# Fitting a helical minibinder to an anti-sigma B factor antagonist

The surface covered by the binder was a largely helical patch on the anti-sigma B factor antagonist from Ilumatobacter. It combined nonpolar leucine, valine and alanine side chains with polar ones, including arginines, whose long stems can pack against a partner while their tips form salt bridges or hydrogen bonds.

Target sequence: MCALVTQLDQGSQRQGTTAVACRVMDLRTTTSTVGGIPTVAVDGVVDLASVAIFRDALLRTIHSNSSELVVADLDGVAALDDAGLGVLLGAAAAARQAGGDLEIVCNNGRLRMRLERTRVDQAIAVRTSIA

Starting minibinder, 65 residues: DYDKLITKAIKMIVNGPKSPDKGELLKKFKKLMKKLKKAKEEREDDDDDIILIIERQFLKNLYNN

A model of the two together, with the target as the first chain:
């Protein structure tokens, strides 16, 4: 049994890596401005449990910075499921409707390859760094 | 021709077809998705659920407010 940090069963499990890490991972979003560009840095796993937090952070930043470029920094994202990919498409649409745009920073090889294979990178710019 | 079809479908979502004629948009999208599904079968790509994601997100955009 993983002792961790799995807050799931006992509410206070602190650390542990684990088979249970496959069951619960925190998603953290941090909004900042990098070189004048509103940026949402995302850490963790985007799945059904966390996708609403992911969506809300992106949309809030986009609507607070209408007509601007917004960056989703996905370097800290370990996994992003189908719902998360849909959120990226919806957020890009929202940014463009607001007169701006959404771009992605992603250096994770597996996630970057998925963005390329799906051709999302042909509609949403994927970069290695924030401009 | 899969690359062109998938790119076109994604761009329909992200560029926002703000046409007031939702029925026309849906017809156009369904024709595109039929072509795309056929083209995907020829490629045998099994790691990619993008077609389902595109359908879901397009419908959300079309009927969202």
């Amino acid at each position: 049994m993983c002792a961790l940090v799995t807050q799931l069963d006992q509410g206070s499990q602190r650390q542990g890596t684990t088979a249970v890490a496959c069951r619960v991972m925190d998603l953290r979003t941090t909004t900042s401005t990098v070189g004048g560009i509103p940026t949402v840095a995302v850490d963790g796993v985007v799945d059904l449990a966390s996708v609403a937090i992911f969506r809300d952070a992106l949309l809030r930043t986009i609507h607070s910075n209408s007509s601007e470029l917004v960056v989703a920094d996905l370097d800290g994202v370990a996994a992003l499921d189908d719902a998360g990919l849909g959120v990226l498409l919806g957020a890009a649409a929202a940014a463009r409707q607001a007169g701006g745009d959404l771009e992605i920073v992603c250096n994770n090889g597996r996630l970057r390859m998925r963005l390329e294979r799906t051709r999302v990178d042909q509609a949403i710019a994927v970069r290695t760094s924030i401009a | 021709d899969y690359d062109k079809l998938i790119t076109k479908a994604i761009k329909m979502i992200v560029n926002g077809p703000k046409s007031p004629d939702k029925g026309e948009l849906l017809k156009k999208f369904k024709k595109l998705m039929k072509k795309l599904k056929k083209a995907k079968e020829e490629r045998e790509d099994d790691d990619d659920d993008i077609i389902l994601i595109i359908e879901r997100q397009f419908l959300k955009n079309l009927y969202n407010n």

In the binder's first helix, Asp3 formed a salt bridge with target Arg119, and Asn15 a hydrogen bond with target Arg96. Between them, Ile6, Thr7, Ile10, Ile13 and Val14 lay against the target. The third helix placed Ile50 on target Thr118 and Ile53 on target Asp82 and Leu85. Throughout, residues numbered above 65 belong to the target and the rest to the binder.

Each candidate was made from, and compared with, the best design so far, called the working design. All structures and effects came from comparing computed predictions, and none was measured.

## Candidate 1: p.Asp47Leu

The p.Asp47Leu variant was predicted to bind about as strongly as the starting design. Aspartate and leucine alike only grazed target Arg117 from this binder loop. A close approach between two negative charges, binder Asp49 and target Asp82, disappeared without evident benefit, and the edit was not kept.

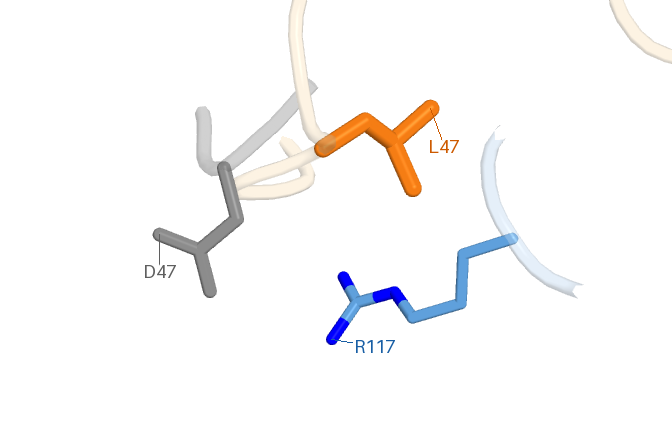
The p.Asp47Leu edit beside target Arg117, with the old side chain in gray, the new one in orange and the target residue in blue. Here and below, any dashes link polar atoms that lie close in one sampled model; the text counts only contacts that most of the models share.

## Candidate 2: p.Val14Leu

Our calculations indicated that p.Val14Leu was roughly neutral toward complex formation. From the first helix, valine touched target Leu89, Ala92 and Arg96. The longer leucine gave up Leu89 but reached Ala123 and Ile124, apparently an even exchange. Valine stayed.

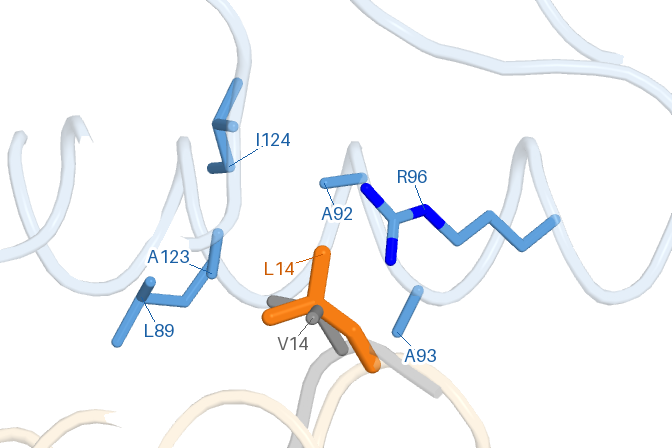
The p.Val14Leu edit among target Leu89, Ala92, Arg96, Ala123 and Ile124.

## Candidate 3: p.Asp47Glu

The loop edit p.Asp47Glu in the binder left predicted binding essentially as it was. With an extra methylene group, glutamate formed a salt bridge to target Arg117, which aspartate had scarcely reached. The cost of shedding water and ordering a flexible side chain may have offset the attraction. Aspartate was retained.

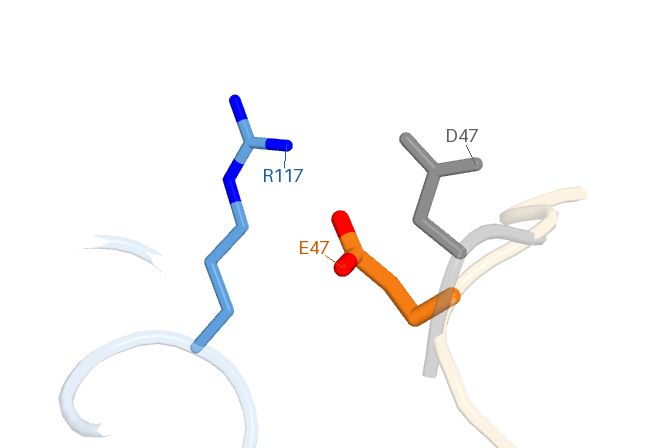
The p.Asp47Glu edit beside target Arg117.

## Candidate 4: p.Gln57His

The p.Gln57His variant was predicted to bind far less strongly and was discarded. Gln57, in the third helix, had only brushed target Gly86, Leu89 and Gly90, yet with histidine the binder could not be placed reliably. Such light contacts did not explain the loss, although a rigid ring might fit poorly against the backbone exposed by those glycines.

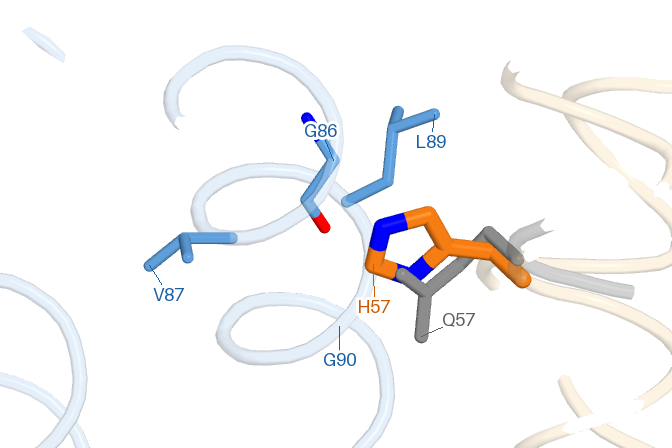
The p.Gln57His edit opposite target Gly86, Val87, Leu89 and Gly90.

## Candidate 5: p.Ile6Leu

Our calculations indicated that p.Ile6Leu favored complex formation with the target. Isoleucine in this first-helix position had rested on target Arg119, whereas leucine met both Thr118 and Arg119. Binder Ile10 also gained contact with target Leu89. Because leucine and isoleucine are isomers, the benefit probably came from shape, with the branch lying one carbon farther from the backbone. The edit entered the working design.

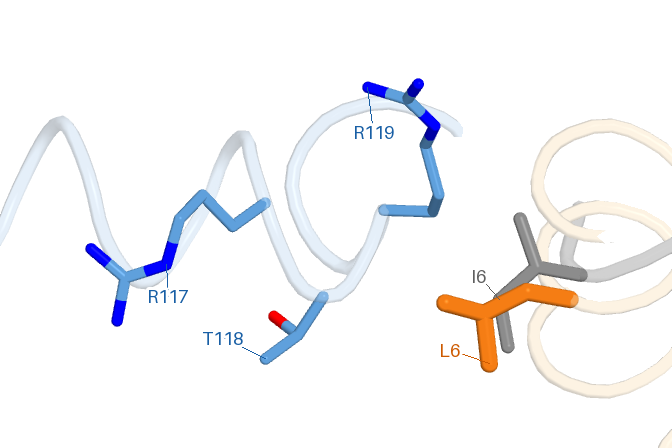
The p.Ile6Leu edit beside target Arg117, Thr118 and Arg119.

## Candidate 6: p.Pro17Gly

The first-helix edit p.Pro17Gly left modelled binding about the same. Neither the constrained proline nor the flexible glycine made lasting contact with the target, so there was seemingly little at the interface to gain or lose. Proline remained.

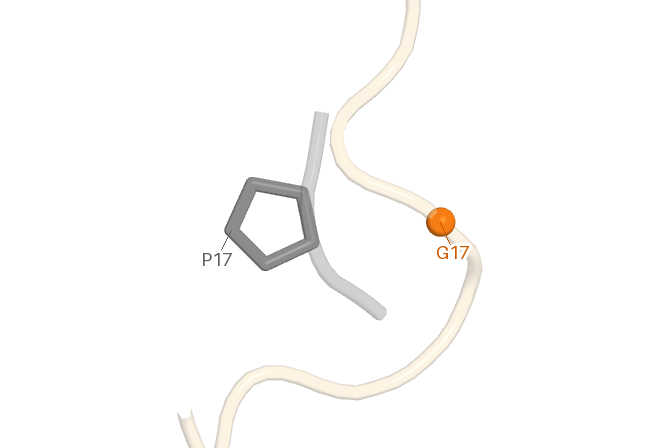
The p.Pro17Gly edit, with no target residue near enough to be drawn.

## Candidate 7: p.Leu6Asp

The p.Leu6Asp variant was expected to bind much more weakly than the working design. Leucine had lain against target Thr118 and Arg119, but aspartate yielded no dependable model of the complex. Despite the nearby positive charge, a short carboxylate side chain apparently could not replace nonpolar packing. The edit was dropped.

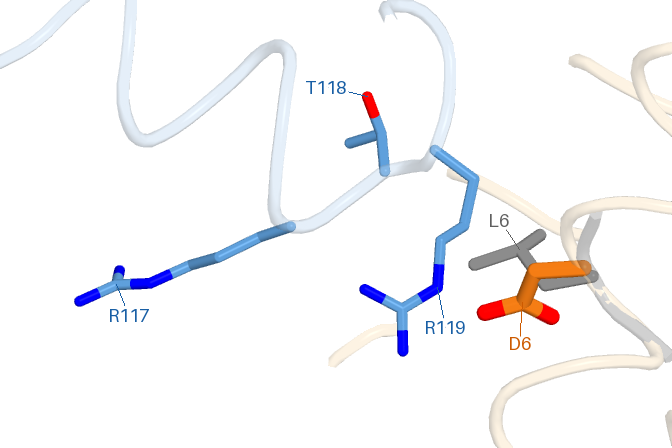
The p.Leu6Asp edit near target Arg117, Thr118 and Arg119.

## Candidate 8: p.Leu6Phe

Our calculations indicated that p.Leu6Phe strongly disfavored complex formation. Leucine's fit against target Thr118 and Arg119 gave way to an uncertain placement of the binder. Taken with isoleucine and aspartate, this suggested that the site needed a particular aliphatic shape as well as nonpolar character. Leu6 stayed.

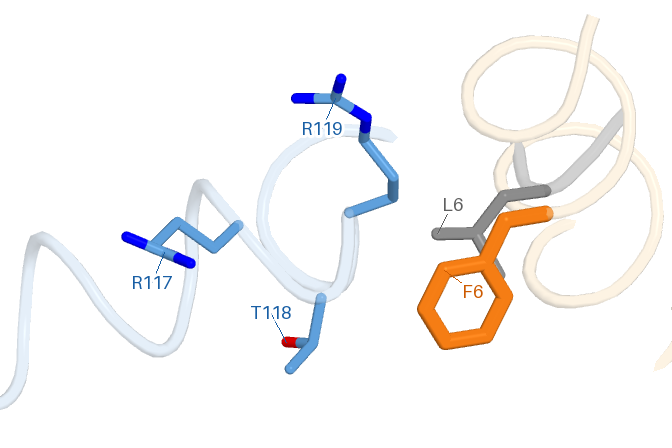
The p.Leu6Phe edit with target Arg117, Thr118 and Arg119.

## Candidate 9: p.Asp3Tyr

The aromatic edit p.Asp3Tyr, early in the binder's first helix, made little difference to predicted binding. Aspartate had both leaned on target Arg119 and formed a salt bridge with it, while tyrosine preserved only the packing. Either the charge pair contributed little or the ring compensated for it. The edit was not adopted.

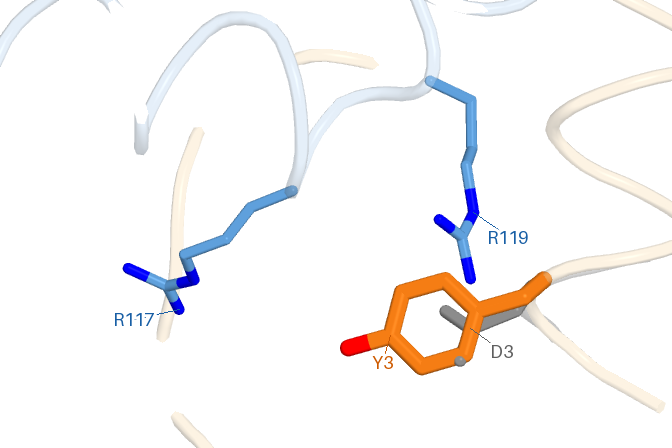
The p.Asp3Tyr edit beside target Arg117 and Arg119.

## Candidate 10: p.Asp3Glu

The p.Asp3Glu variant was predicted to bind about as strongly as the working design. Glutamate kept the negative charge and the packing against target Arg119, but it too lost the salt bridge. This supported the inference that the bridge was dispensable. Asp3 remained in place.

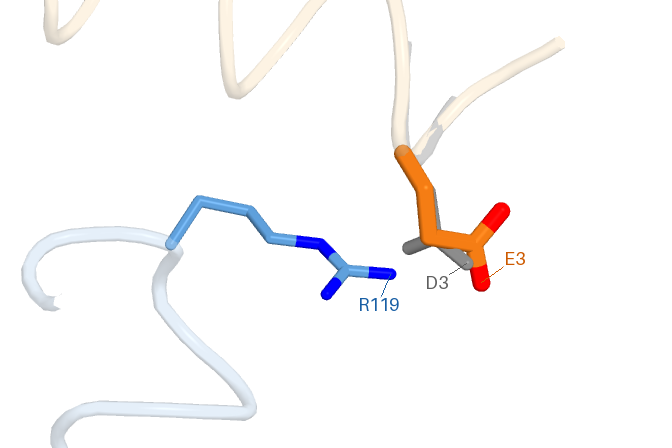
The p.Asp3Glu edit beside target Arg119.

## Candidate 11: p.Ile50Phe

Our calculations indicated that p.Ile50Phe was about neutral toward complex formation. Isoleucine had touched target Thr118 from the third helix. Phenylalanine kept that contact, spread onto Asp82 and Leu85, and added a backbone hydrogen bond with Asp82. However, binder Ile53 lost its contact with Leu85, so one residue may have gained at its neighbor's expense. Ile50 was retained.

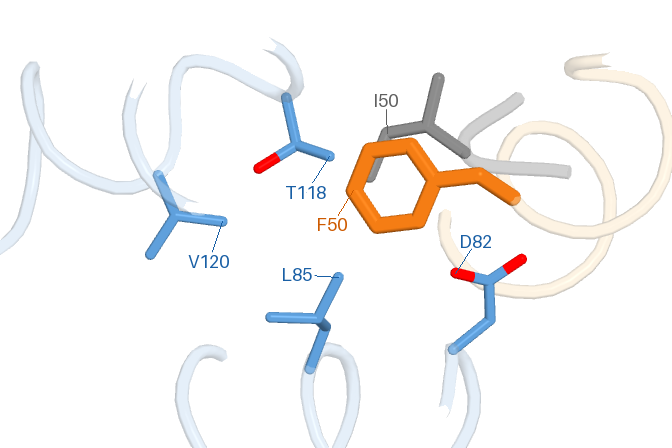
The p.Ile50Phe edit among target Asp82, Leu85, Thr118 and Val120.

## Candidate 12: p.Val14Ile

The conservative edit p.Val14Ile in the binder weakened predicted binding and was set aside. Valine by now contacted target Leu89, Ala92, Arg96 and Ala123. Isoleucine exchanged Leu89 for Ile124, and binder Ile10 also lost Leu89. That double loss may have mattered. Leucine had reached the same partners without penalty in the starting design, so the contacts of position 14 alone did not explain the result.

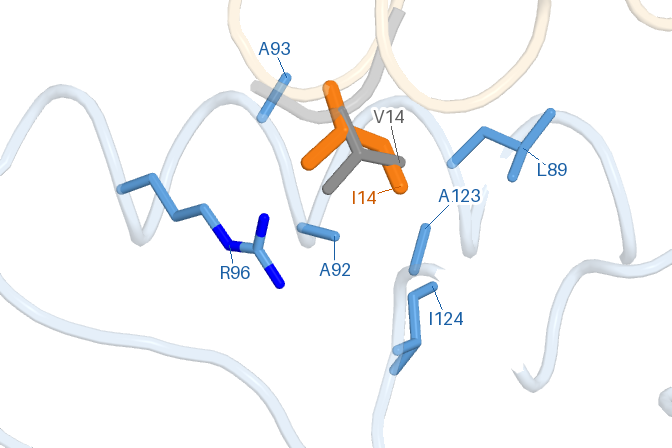
The p.Val14Ile edit among target Leu89, Ala92, Arg96, Ala123 and Ile124.

## Candidate 13: p.Gln57Glu

The p.Gln57Glu variant was expected to bind about as well as the working design and was not kept. Glutamine rested on target Gly90, and glutamate on Gly86, one helical turn away. The two side chains are nearly identical in shape, which may explain why a new charge was tolerated where the histidine ring had not been.

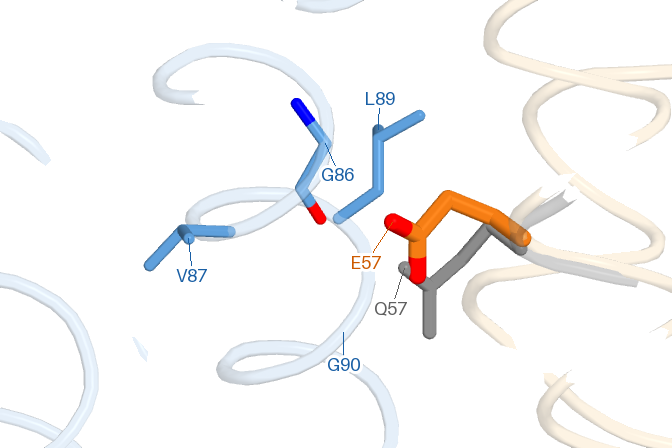
The p.Gln57Glu edit opposite target Gly86, Val87, Leu89 and Gly90.

## Candidate 14: p.Thr7Tyr

Our calculations indicated that p.Thr7Tyr greatly disfavored complex formation. The small threonine in the first helix had sat against target Gln122, whereas tyrosine left the binder's position unresolved. Its large ring plausibly lacked room between the two proteins. Threonine stayed.

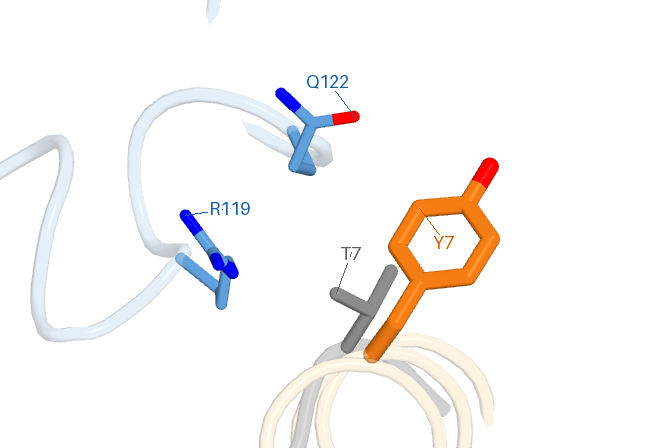
The p.Thr7Tyr variant laid onto the working design's pose, beside target Arg119 and Gln122.

## Candidate 15: p.Ile53Phe

The third-helix edit p.Ile53Phe strengthened predicted binding to the target. Phenylalanine preserved isoleucine's contacts with target Asp82 and Leu85 and extended to Gly86 and Leu89. Glycine has no side chain, so it probably left a shallow hollow suited to a flat ring.

The first helix also changed its contacts. Binder Lys11 met target Ala123, and binder Pro17 settled against Ala93 and formed a backbone hydrogen bond with Gln97, although Ile10 lost Leu89. The benefit may therefore have been spread across the interface. Phe53 joined Leu6 in the working design.

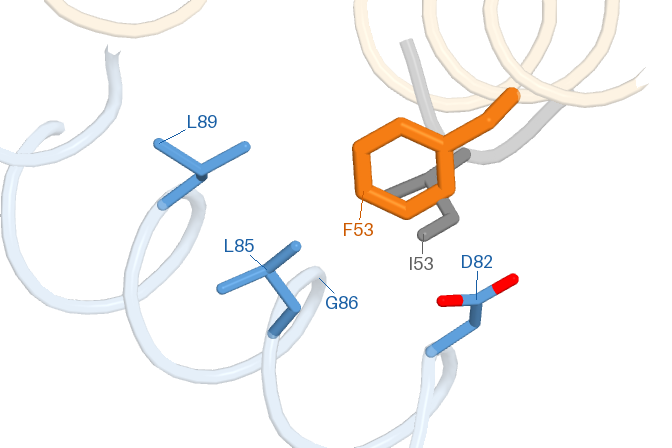
The p.Ile53Phe edit against target Asp82, Leu85, Gly86 and Leu89.

## Candidate 16: p.Val14Tyr

The p.Val14Tyr variant was predicted to bind far less strongly. Valine had nestled among target Leu89, Ala92, Arg96 and Ala123, but no trustworthy arrangement emerged with tyrosine. A site that had accommodated leucine presumably could not take a larger, rigid ring with a polar tip. Valine was kept.

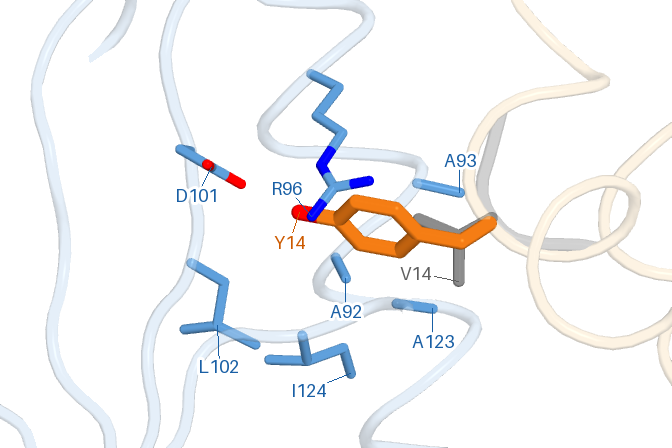
The p.Val14Tyr variant laid onto the working design's pose, near target Ala92, Arg96, Asp101, Leu102 and Ala123.

## Candidate 17: p.Pro17Gly

Our calculations indicated that p.Pro17Gly, repeated with Phe53 present, disfavored complex formation. Proline now lay against target Ala93 and Gln97 and hydrogen-bonded to the latter through the backbone. Glycine hardly reached Gln97, and binder Lys18 lost its contact with that residue too. An edit that had been neutral in candidate 6 thus became costly, probably because the position had since joined the interface. Proline stayed.

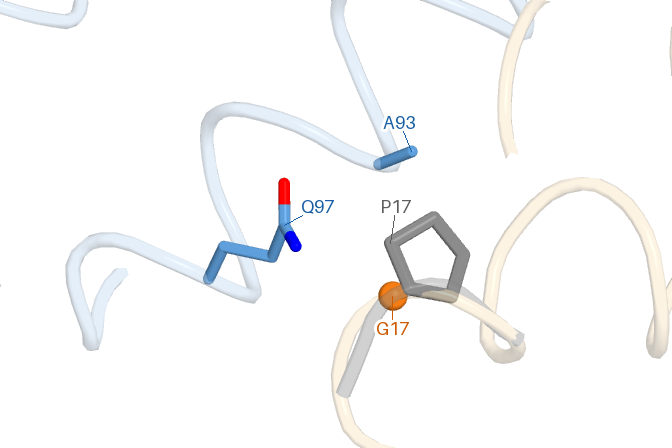
The p.Pro17Gly edit beside target Ala93 and Gln97.

## Candidate 18: p.Ile10Ala

The side-chain-shortening edit p.Ile10Ala greatly weakened modelled binding and was rejected. From the middle of the first helix, isoleucine had contacted target Arg119 and Val120, while alanine reached only Arg119. The missing carbons likely left a gap in the nonpolar center of the interface.

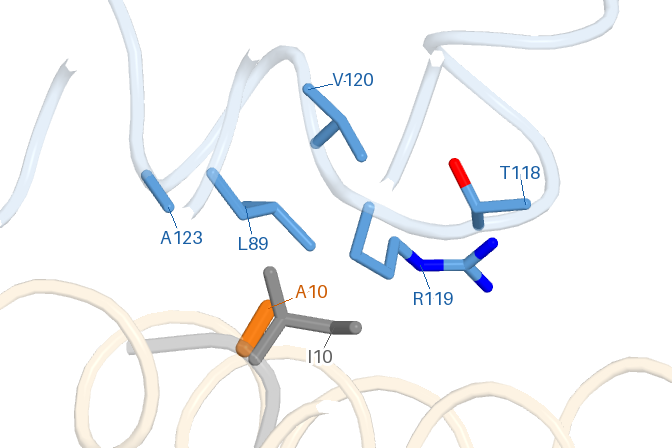
The p.Ile10Ala edit among target Leu89, Thr118, Arg119, Val120 and Ala123.

## Candidate 19: p.Ile50Leu

The p.Ile50Leu variant was predicted to bind about as strongly as the working design. Ile50 no longer touched the target consistently, and leucine restored contact with target Thr118. As with phenylalanine, added packing from this position seemed to count for little, and the edit was not carried forward.

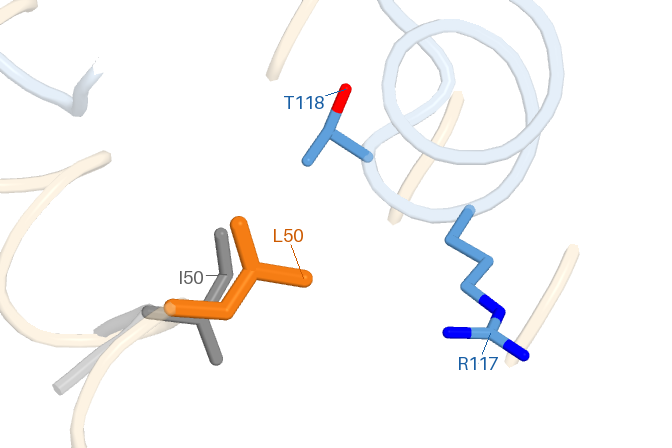
The p.Ile50Leu edit beside target Arg117 and Thr118.

## The final design and the target's preferences

The best design carried p.Ile6Leu and p.Ile53Phe. It was predicted to bind far better than the starting design, and its interface was modelled with confidence.

Final sequence: DYDKLLTKAIKMIVNGPKSPDKGELLKKFKKLMKKLKKAKEEREDDDDDIILFIERQFLKNLYNN

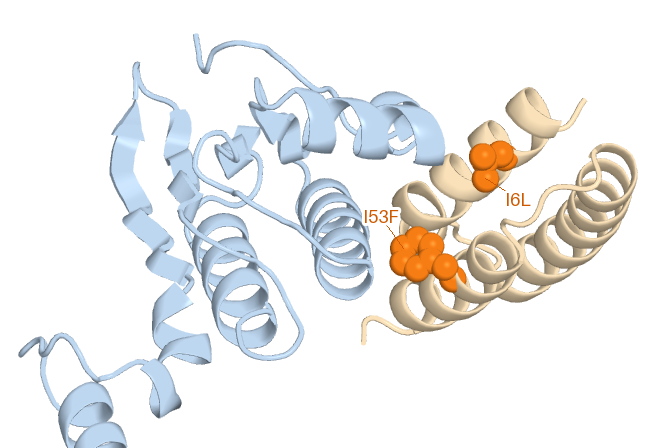
The whole final complex, with the target in pale blue, the binder in pale orange and the changed side chains, Leu6 and Phe53, as orange spheres.

The predictions favored closely fitted nonpolar side chains along the binder's first helix: leucine at position 6 against target Arg119, isoleucine at 10 reaching Val120, and a compact aliphatic residue such as valine at 14 among Leu89, Ala92, Arg96 and Ala123. Small threonine suited position 7, and proline was preferred to glycine at 17 once it met Ala93 and Gln97. Binder Lys11, Ile13, Asn15, Lys18 and Asn61 also made contacts, but their importance was untested.

On the third helix, the predictions favored an aromatic ring at position 53, lying over target Leu85, Gly86 and Leu89, and a slender polar side chain at 57, where glutamine finally hydrogen-bonded to the backbone of Gly86. Changing salt bridges at positions 3 and 47 or adding packing at 50 offered no clear computed gain. The choices to avoid, according to the models, were aspartate or phenylalanine at 6, tyrosine at 7, alanine at 10, isoleucine or tyrosine at 14, histidine at 57, and glycine at 17 in the presence of Phe53.